Student: The target is cytosine deaminase from Jeotgalibaca dankookensis: MTNILIRNAHLKDEQPTTDIKISGSKIIEIGNNLVNDNDALEIDAEGNVVLPTFIESHIHPDKAFLEERKPNVSGTLAEALKNTAELKAKYTYDDVFSRAQRLIKWSIRNGTTIMRAIPDVDPFEETLGVRVLVDLREKYKDLLDMQICAFPQEGIVRHPEVYDMMEESIKMGADIVGGCPYSEDSIEDTKKHIEMVFCFGSKI

The starting nanobody is: EVQLVESGGGLVQAGESLRLSCAASGSSISNDNVGWYRQPPGKQREGVAAIVRKDIILYAESVKGRFAISKANAKNTVYLQMNSLRPEDTAVYYCKVTRDGVFYWGQGTQVTVSS

Predicted structure:
């Protein structure tokens, strides 16, 4: 259990700086000239702003930094989709891991402590993105709380193998299932898609 | 603990029909998800048809309207009726059973469709 004493923090405009005492995961005291009586690590905020950490509610770490490999020269959505489809077929564990980790580290450095990661689950990537993110969630669990949302980017009804991949993703550790009914071929199939997403969610 | 054996493959002319069978042994598949996959020459294995949650039927777009999956629980067997076959349906066809997140595969049966 790490104890922290933050000195000289600016919490609100037009107010003097204050100290913040933290025991483990909880703020236990806010006040002036707090005593370090629990062997806390002292951090001097130097009068800088201290804020609650950020929440990233929608991010795709499995797709991170793909433009570095195949730049979107026109800047269009159509080119972005084409480039992603071409690269997705060539994903490896190490490739996805390194790119997703780079994004996670950037997010942590910029003050994010809660992240909803949304890997694709489809015929091209299969469950690879989920597997990588489960491993990265464990690796960074002391710095970041990660929710993993299995996302059927290419549909389920039109891709029967994705049904099993969604179930596998839940077993592997996905916390949430998403839906992409826009990817199905008809309104009838959209309804089947939605029904199946609710069924997957009841298994979590 | 379930073993799957596919049969019914072969060489046919375009426009003809075949019926694949997948006989399961070792235990009943009545409560399992079942499906057919195929691997065309030089390509990745792809899903063809499935029956999930007892009665929800899924088809790949390329076979919808031509293929029909069915399951005979009394015979512990999964079928794939393949009508209006095309050369692009040429593949090794695999039966798959999913039980509690575990996948069971057959060894496959070759289907070759000549023009």
């Amino acid at each position: 259990m790490t104890n922290i004493l933050i000195r000289n923090a600016h919490l609100k405009d037009e107010q003097p700086t204050t100290d913040i005492k933290i025991s483990g995961s909880k703020i236990i005291e806010i006040g002036n000239n707090l005593v370090n009586d629990n062997d806390a690590l002292e951090i001097d905020a130097e009068g800088n702003v201290v804020l609650p950490t950020f929440i990233e509610s929608h991010i795709h770490p499995d797709k991170a930094f793909l433009e570095e490999r195949k730049p979107n020269v026109s800047g269009t959505l159509a080119e972005a989709l084409k480039n992603t489809a071409e690269l997705k077929a060539k994903y490896t564990y190490d490739d996805v891991f390194s790119r997703a980790q780079r994004l996670i580290k950037w997010s942590i450095r910029n003050g994010t402590t809660i992240m909803r990661a949304i890997p694709d689950v489809d015929p091209f990537e299969e469950t690879l993105g989920v597997r990588v993110l489960v491993d990265l969630r464990e690796k960074y669990k002391d710095l970041l709380d990660m929710q993993i949302c299995a996302f059927p980017q290419e549909g389920i009804v039109r891709h029967p193998e994705v049904y099993d991949m969604m179930e596998e993703s839940i077993k592997m550790g996905a916390d949430i299932v998403g839906g992409c009914p826009y990817s199905e071929d008809s309104i009838e199939d959209t309804k089947k898609h939605i029904e199946m997403v609710f069924c997957f969610g009841s298994k979590i | 603990e379930v073993q799957l054996v596919e049969s019914g493959g072969g060489l046919v002319q375009a426009g003809e029909s075949l019926r694949l069978s997948c006989a399961a042994s070792g235990s009943s598949i009545s409560n399992d998800n079942v499906g057919w996959y195929r691997q065309p020459p030089g390509k990745q294995r792809e899903g063809v048809a499935a029956i999930v949650r007892k009665d929800i039927i899924l088809y790949a777009e390329s076979v919808k309207g031509r293929f029909a999956i069915s399951k005979a629980n009394a015979k512990n067997t999964v079928y794939l009726q393949m009508n209006s076959l095309r050369p692009e349906d040429t593949a090794v066809y695999y039966c798959k059973v999913t039980r509690d997140g575990v996948f069971y595969w057959g060894q496959g049966t070759q289907v070759t469709v000549s023009s």

Tutor: All structures and binding effects here are computed estimates, with no experimental test behind them.

Student: Numbering each chain sequentially, what happens to binding in the nanobody's p.Asn33Val variant?

Tutor: It likely drops sharply. Asn33, in CDR1, only grazes the target's Tyr163, Asp164 and Glu167, yet valine leaves no reliable binding pose. A polar amide may suit that acidic neighborhood better. The starting design remains the current lead.

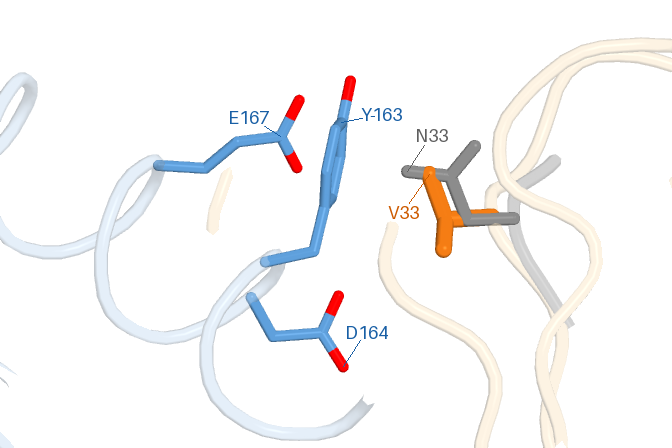
Binder p.Asn33Val, old side chain gray and new orange, with target Tyr163, Asp164 and Glu167 in blue. Only one of the repeated predictions is pictured each time, with dashes for its possible hydrogen bonds; a bond that most other predictions lack is treated as absent in the text.

Student: Should I prioritize p.Val52Tyr when choosing which binders to make?

Tutor: No, predicted binding falls steeply. Val52, in CDR2, rests against the target's Tyr163. With tyrosine the complex cannot be modeled confidently, perhaps because the ring needs more room than the site offers.

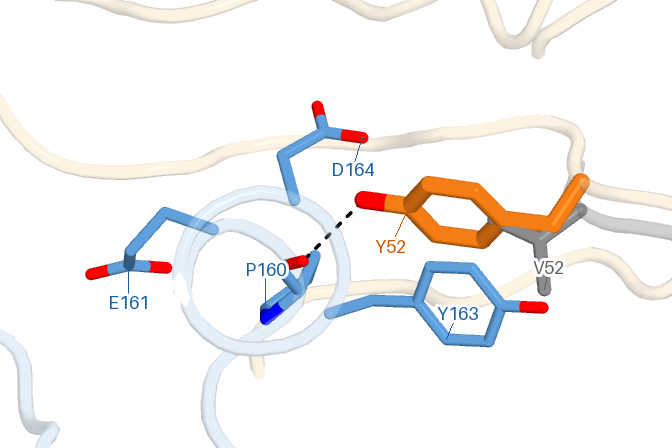
Binder p.Val52Tyr with target Pro160, Glu161, Tyr163 and Asp164.

Student: What is the verdict on p.Tyr59His: tighter, looser or the same?

Tutor: Tighter, by prediction, and it becomes the current lead. Both tyrosine and the smaller histidine at this CDR2 position just brush the target's Val157, Arg158 and Pro160, so the contacts do not explain the gain.

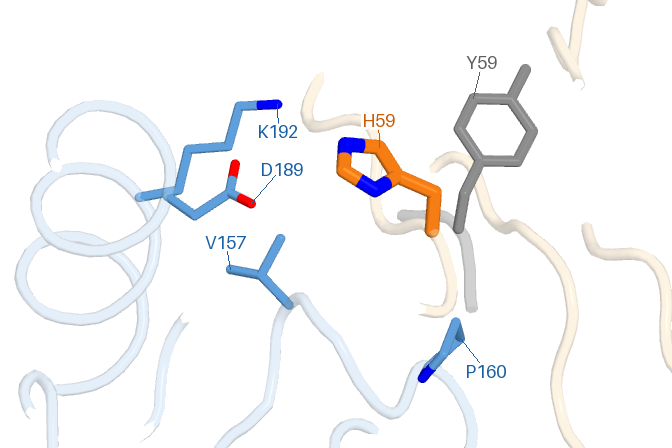
Binder p.Tyr59His with target Val157, Pro160, Asp189 and Lys192.

Student: What happens to binding if we add p.Ile56Gly?

Tutor: It likely goes down a long way. Ile56, in CDR2, lies against the target's Met196, and the glycine variant has no dependable pose. Glycine removes a hydrophobic side chain and makes the backbone more flexible, and either could be responsible.

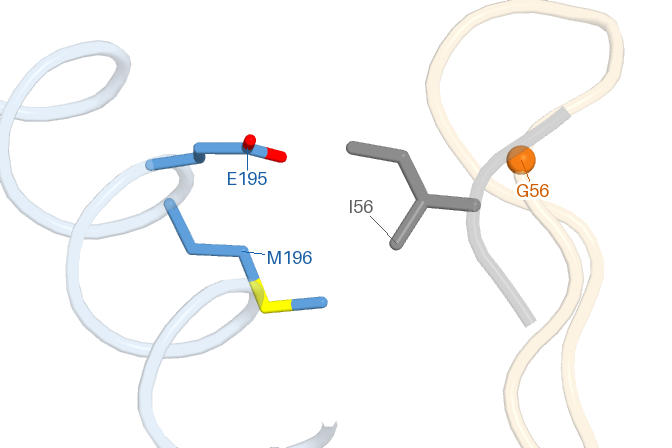
Binder p.Ile56Gly with target Glu195 and Met196.

Student: Does p.Ile57Arg deserve priority?

Tutor: Not particularly; predicted binding is about unchanged, so the current lead keeps isoleucine. This CDR2 residue hydrogen-bonds to the target's Lys192 through its backbone, which arginine does too.

Elsewhere, binder Thr98 gains packing and a hydrogen bond with target Asp164, and binder Arg53 is no longer near the like charge of target Lys203. But binder Ile56 loses its packing on target Met196, so these shifts may cancel.

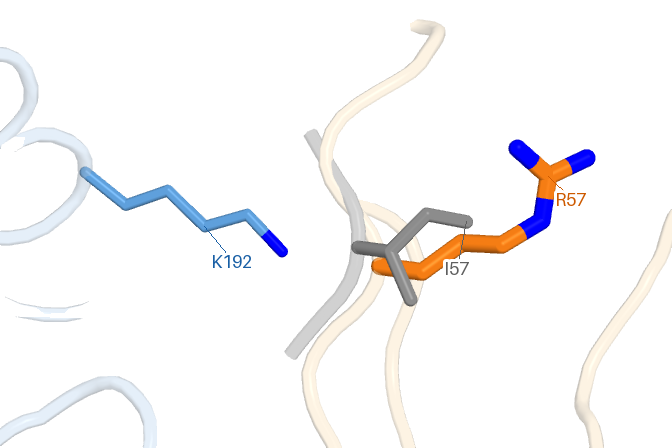
Binder p.Ile57Arg with target Lys192.

Student: Is p.Val52Met tighter, looser or the same?

Tutor: Much looser, in the model. Valine's contact with the target's Tyr163 gives way to an uncertain pose. Methionine is hydrophobic and flexible but longer, which again suggests limited space.

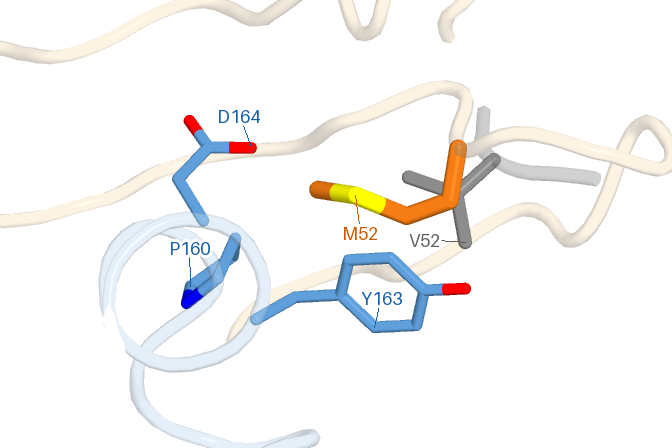
Binder p.Val52Met with target Pro160, Tyr163 and Asp164.

Student: How does binding respond to p.Leu58Lys?

Tutor: It likely falls sharply. Leu58, in CDR2, sits on a hydrophobic patch formed by the target's Val157, Pro160, Tyr163 and Met196. Lysine yields no credible pose, plausibly because it replaces a close-fitting nonpolar group with a charge that is costly to bury.

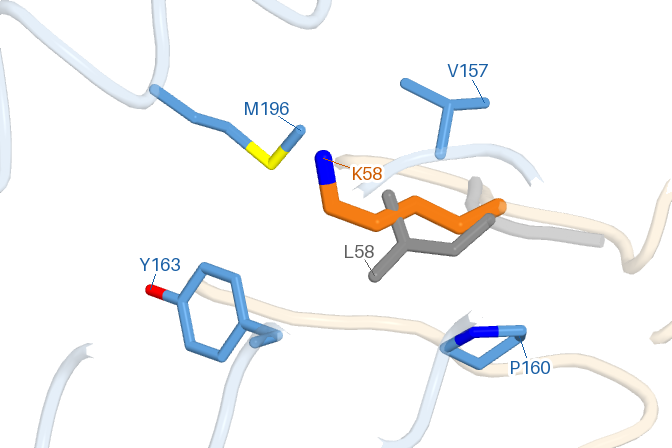
Binder p.Leu58Lys, laid onto the earlier design's pose, with target Val157, Pro160, Tyr163 and Met196.

Student: Should p.Val52Ile be a priority?

Tutor: No, expected binding drops heavily. Isoleucine is only one carbon larger than the valine that meets the target's Tyr163, yet even it leaves the pose unresolved. All three replacements are bigger than valine, so a snug fit is a reasonable inference.

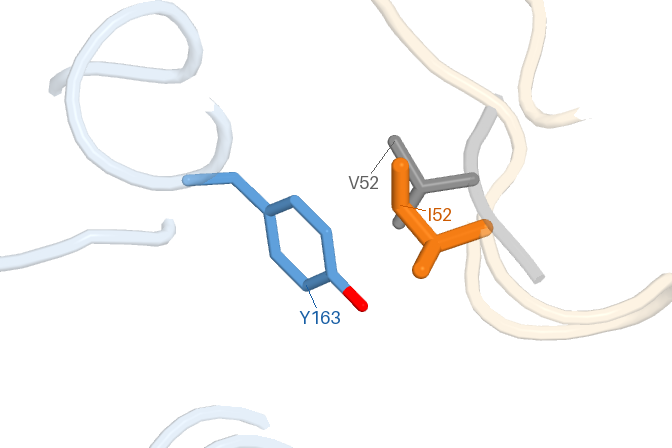
Binder p.Val52Ile with target Tyr163.

Student: What is your verdict on p.Ala50Glu?

Tutor: Predicted to be far looser. Ala50, in CDR2, makes only slight contact with the target's Pro160, and glutamate gives no trustworthy complex. It may crowd the site, or be repelled by the target's nearby Glu161 and Asp164.

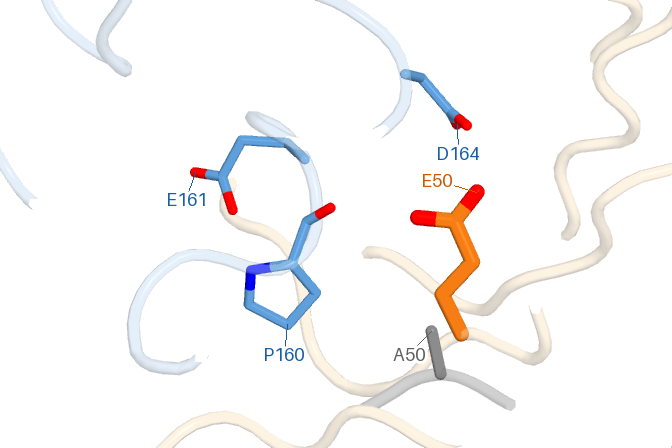
Binder p.Ala50Glu with target Pro160, Glu161 and Asp164.

Student: What happens to binding with p.Leu58Glu?

Tutor: It likely goes far down. Where leucine covers the target's Val157, Pro160, Tyr163 and Met196, glutamate finds no convincing pose. Both charges fare badly, so the loss of nonpolar packing probably matters more than the sign.

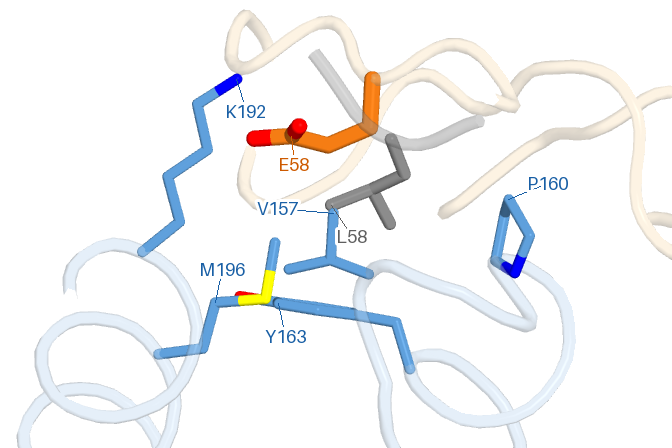
Binder p.Leu58Glu with target Val157, Pro160, Tyr163, Lys192 and Met196.

Student: Would you prioritize p.Leu58Val?

Tutor: No, computed binding falls greatly, and again no pose is reliable. Valine is hydrophobic but shorter, and may fail to span the target patch from Val157 to Met196. Together, the mutations at 58 suggest that shape matters as well as hydrophobicity.

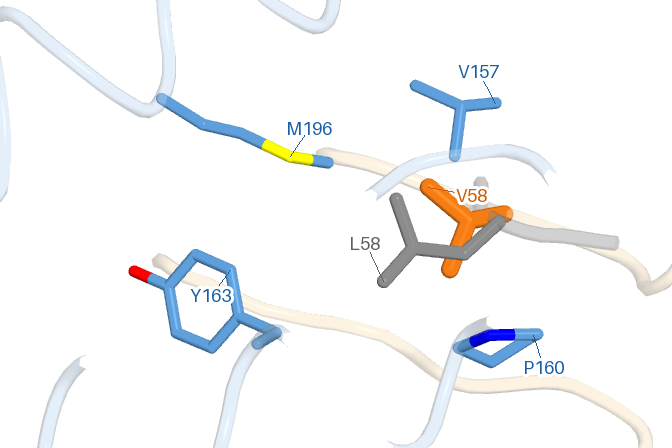
Binder p.Leu58Val with target Val157, Pro160, Tyr163 and Met196.

Student: Tighter, looser or the same for p.Phe103Tyr?

Tutor: Predicted tighter, so it joins His59 in the current lead. Phe103, in CDR3, leans on the target's Asp164. Tyrosine keeps that contact and adds packing and a hydrogen bond with the target's Glu168. Its hydroxyl is a natural partner for a carboxylate, which probably helps. Binder Glu61, in the framework, also gains a salt bridge to target Arg158 and may contribute.

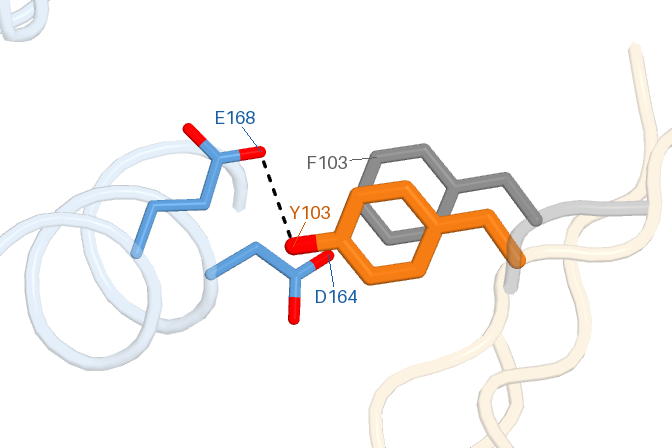
Binder p.Phe103Tyr with target Asp164 and Glu168.

Student: What does p.Arg53Met do to binding?

Tutor: It likely goes up, and the mutation is carried into the current lead. Going into this round, Arg53 in CDR2 packs against just the target's Cys199. Methionine keeps that and also reaches the target's Tyr163, Glu195 and Met196. An uncharged, flexible side chain seems to suit this largely nonpolar surface between helices.

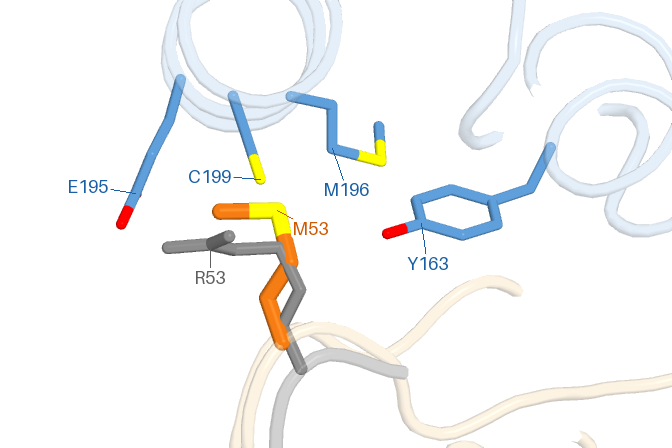
Binder p.Arg53Met with target Tyr163, Glu195, Met196 and Cys199.

Student: Should I put p.Asn33Ile high on my list?

Tutor: No, predicted binding falls. Asparagine lightly touches the target's Tyr163 and Glu167. Isoleucine packs properly against Tyr163, but binder Met53 loses its own contact with that ring. As with valine, giving up the polar amide may be the underlying cost, and the new contact does not repay it.

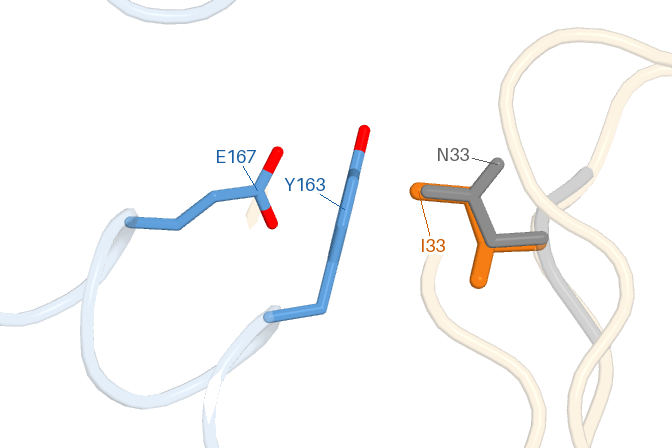
Binder p.Asn33Ile with target Tyr163 and Glu167.

Student: And the verdict on p.Asn33Leu?

Tutor: Far looser, according to the prediction. Asparagine's light contacts with the target's Tyr163 and Glu167 give way to no dependable pose. Leucine is roughly asparagine's shape, so polarity looks like the missing feature, consistent with all three hydrophobic replacements.

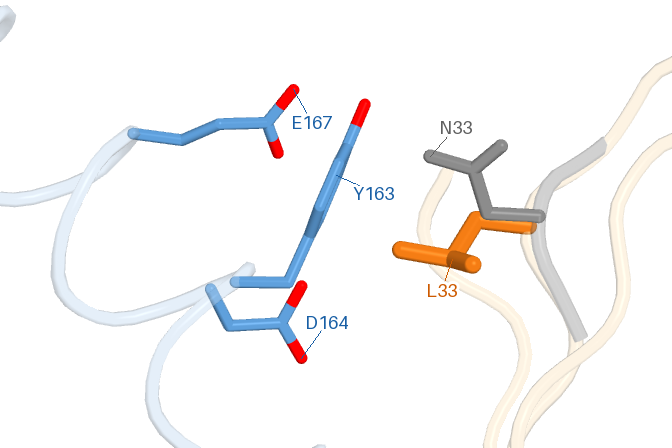
Binder p.Asn33Leu, laid onto the earlier design's pose, with target Tyr163, Asp164 and Glu167.

Student: What happens to binding in the p.Met53Leu variant?

Tutor: It likely stays about where it is, so the current lead keeps methionine. Leucine retains the target's Met196 and Cys199 but loses Tyr163 and Glu195. That suggests nonpolar contact with the first pair matters more than methionine's extra reach.

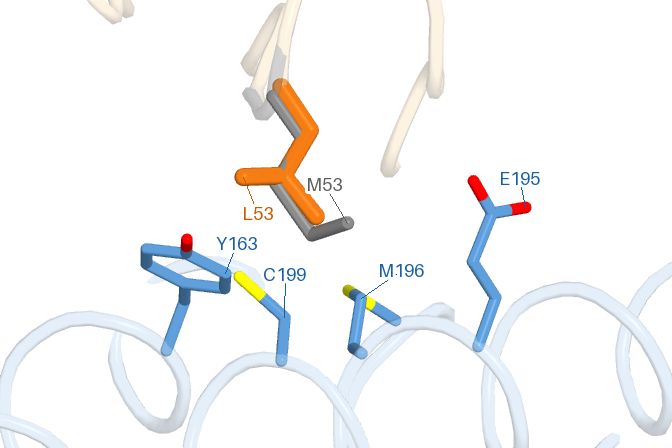
Binder p.Met53Leu with target Tyr163, Glu195, Met196 and Cys199.

Student: Which design comes out best overall?

Tutor: The one carrying p.Arg53Met, p.Tyr59His and p.Phe103Tyr. It is predicted to bind far better than the starting nanobody, though its modeled interface is only moderately certain.

Its sequence is: EVQLVESGGGLVQAGESLRLSCAASGSSISNDNVGWYRQPPGKQREGVAAIVMKDIILHAESVKGRFAISKANAKNTVYLQMNSLRPEDTAVYYCKVTRDGVYYWGQGTQVTVSS

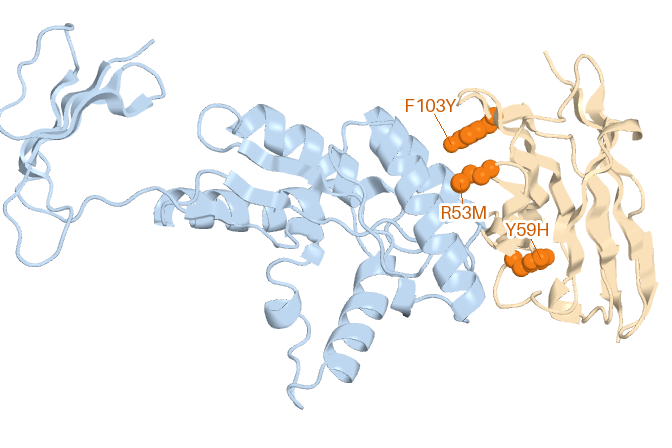
The final complex, target pale blue and binder pale orange, with side chains that differ from the start as orange spheres.

Student: What does this target want from a binder?

Tutor: The predictions favor a closely fitted hydrophobic CDR2. Binder Leu58 covers the target's Val157, Pro160, Tyr163 and Met196, while a compact Val52 meets Tyr163. Binder Ile56 lies along the target's Lys192, Glu195 and Met196, and methionine or leucine at 53 covers Met196 and Cys199.

Around that core, they favor polar partners. Binder Tyr103 hydrogen-bonds to target Glu168 and Tyr37 to Asp164. Binder Lys96, Glu61 and Lys64 form salt bridges with target Asp164, Arg158 and Asp189, respectively, though no round varies those three or Tyr37. The binder's backbone at Gly47, Ile57, His59 and Gly101 bonds to target Glu161, Lys192, Val157 and Lys171, in that order. Position 57 tolerates arginine, and histidine is preferred to tyrosine at 59.

The predictions argue against enlarging binder Val52, charging or shortening Leu58, and placing glycine at 56, glutamate at 50 or an aliphatic side chain at 33. Asn33 and Ala50 hardly touch the target, yet replacing them is predicted to be costly, so a light contact does not mean a position is free to change.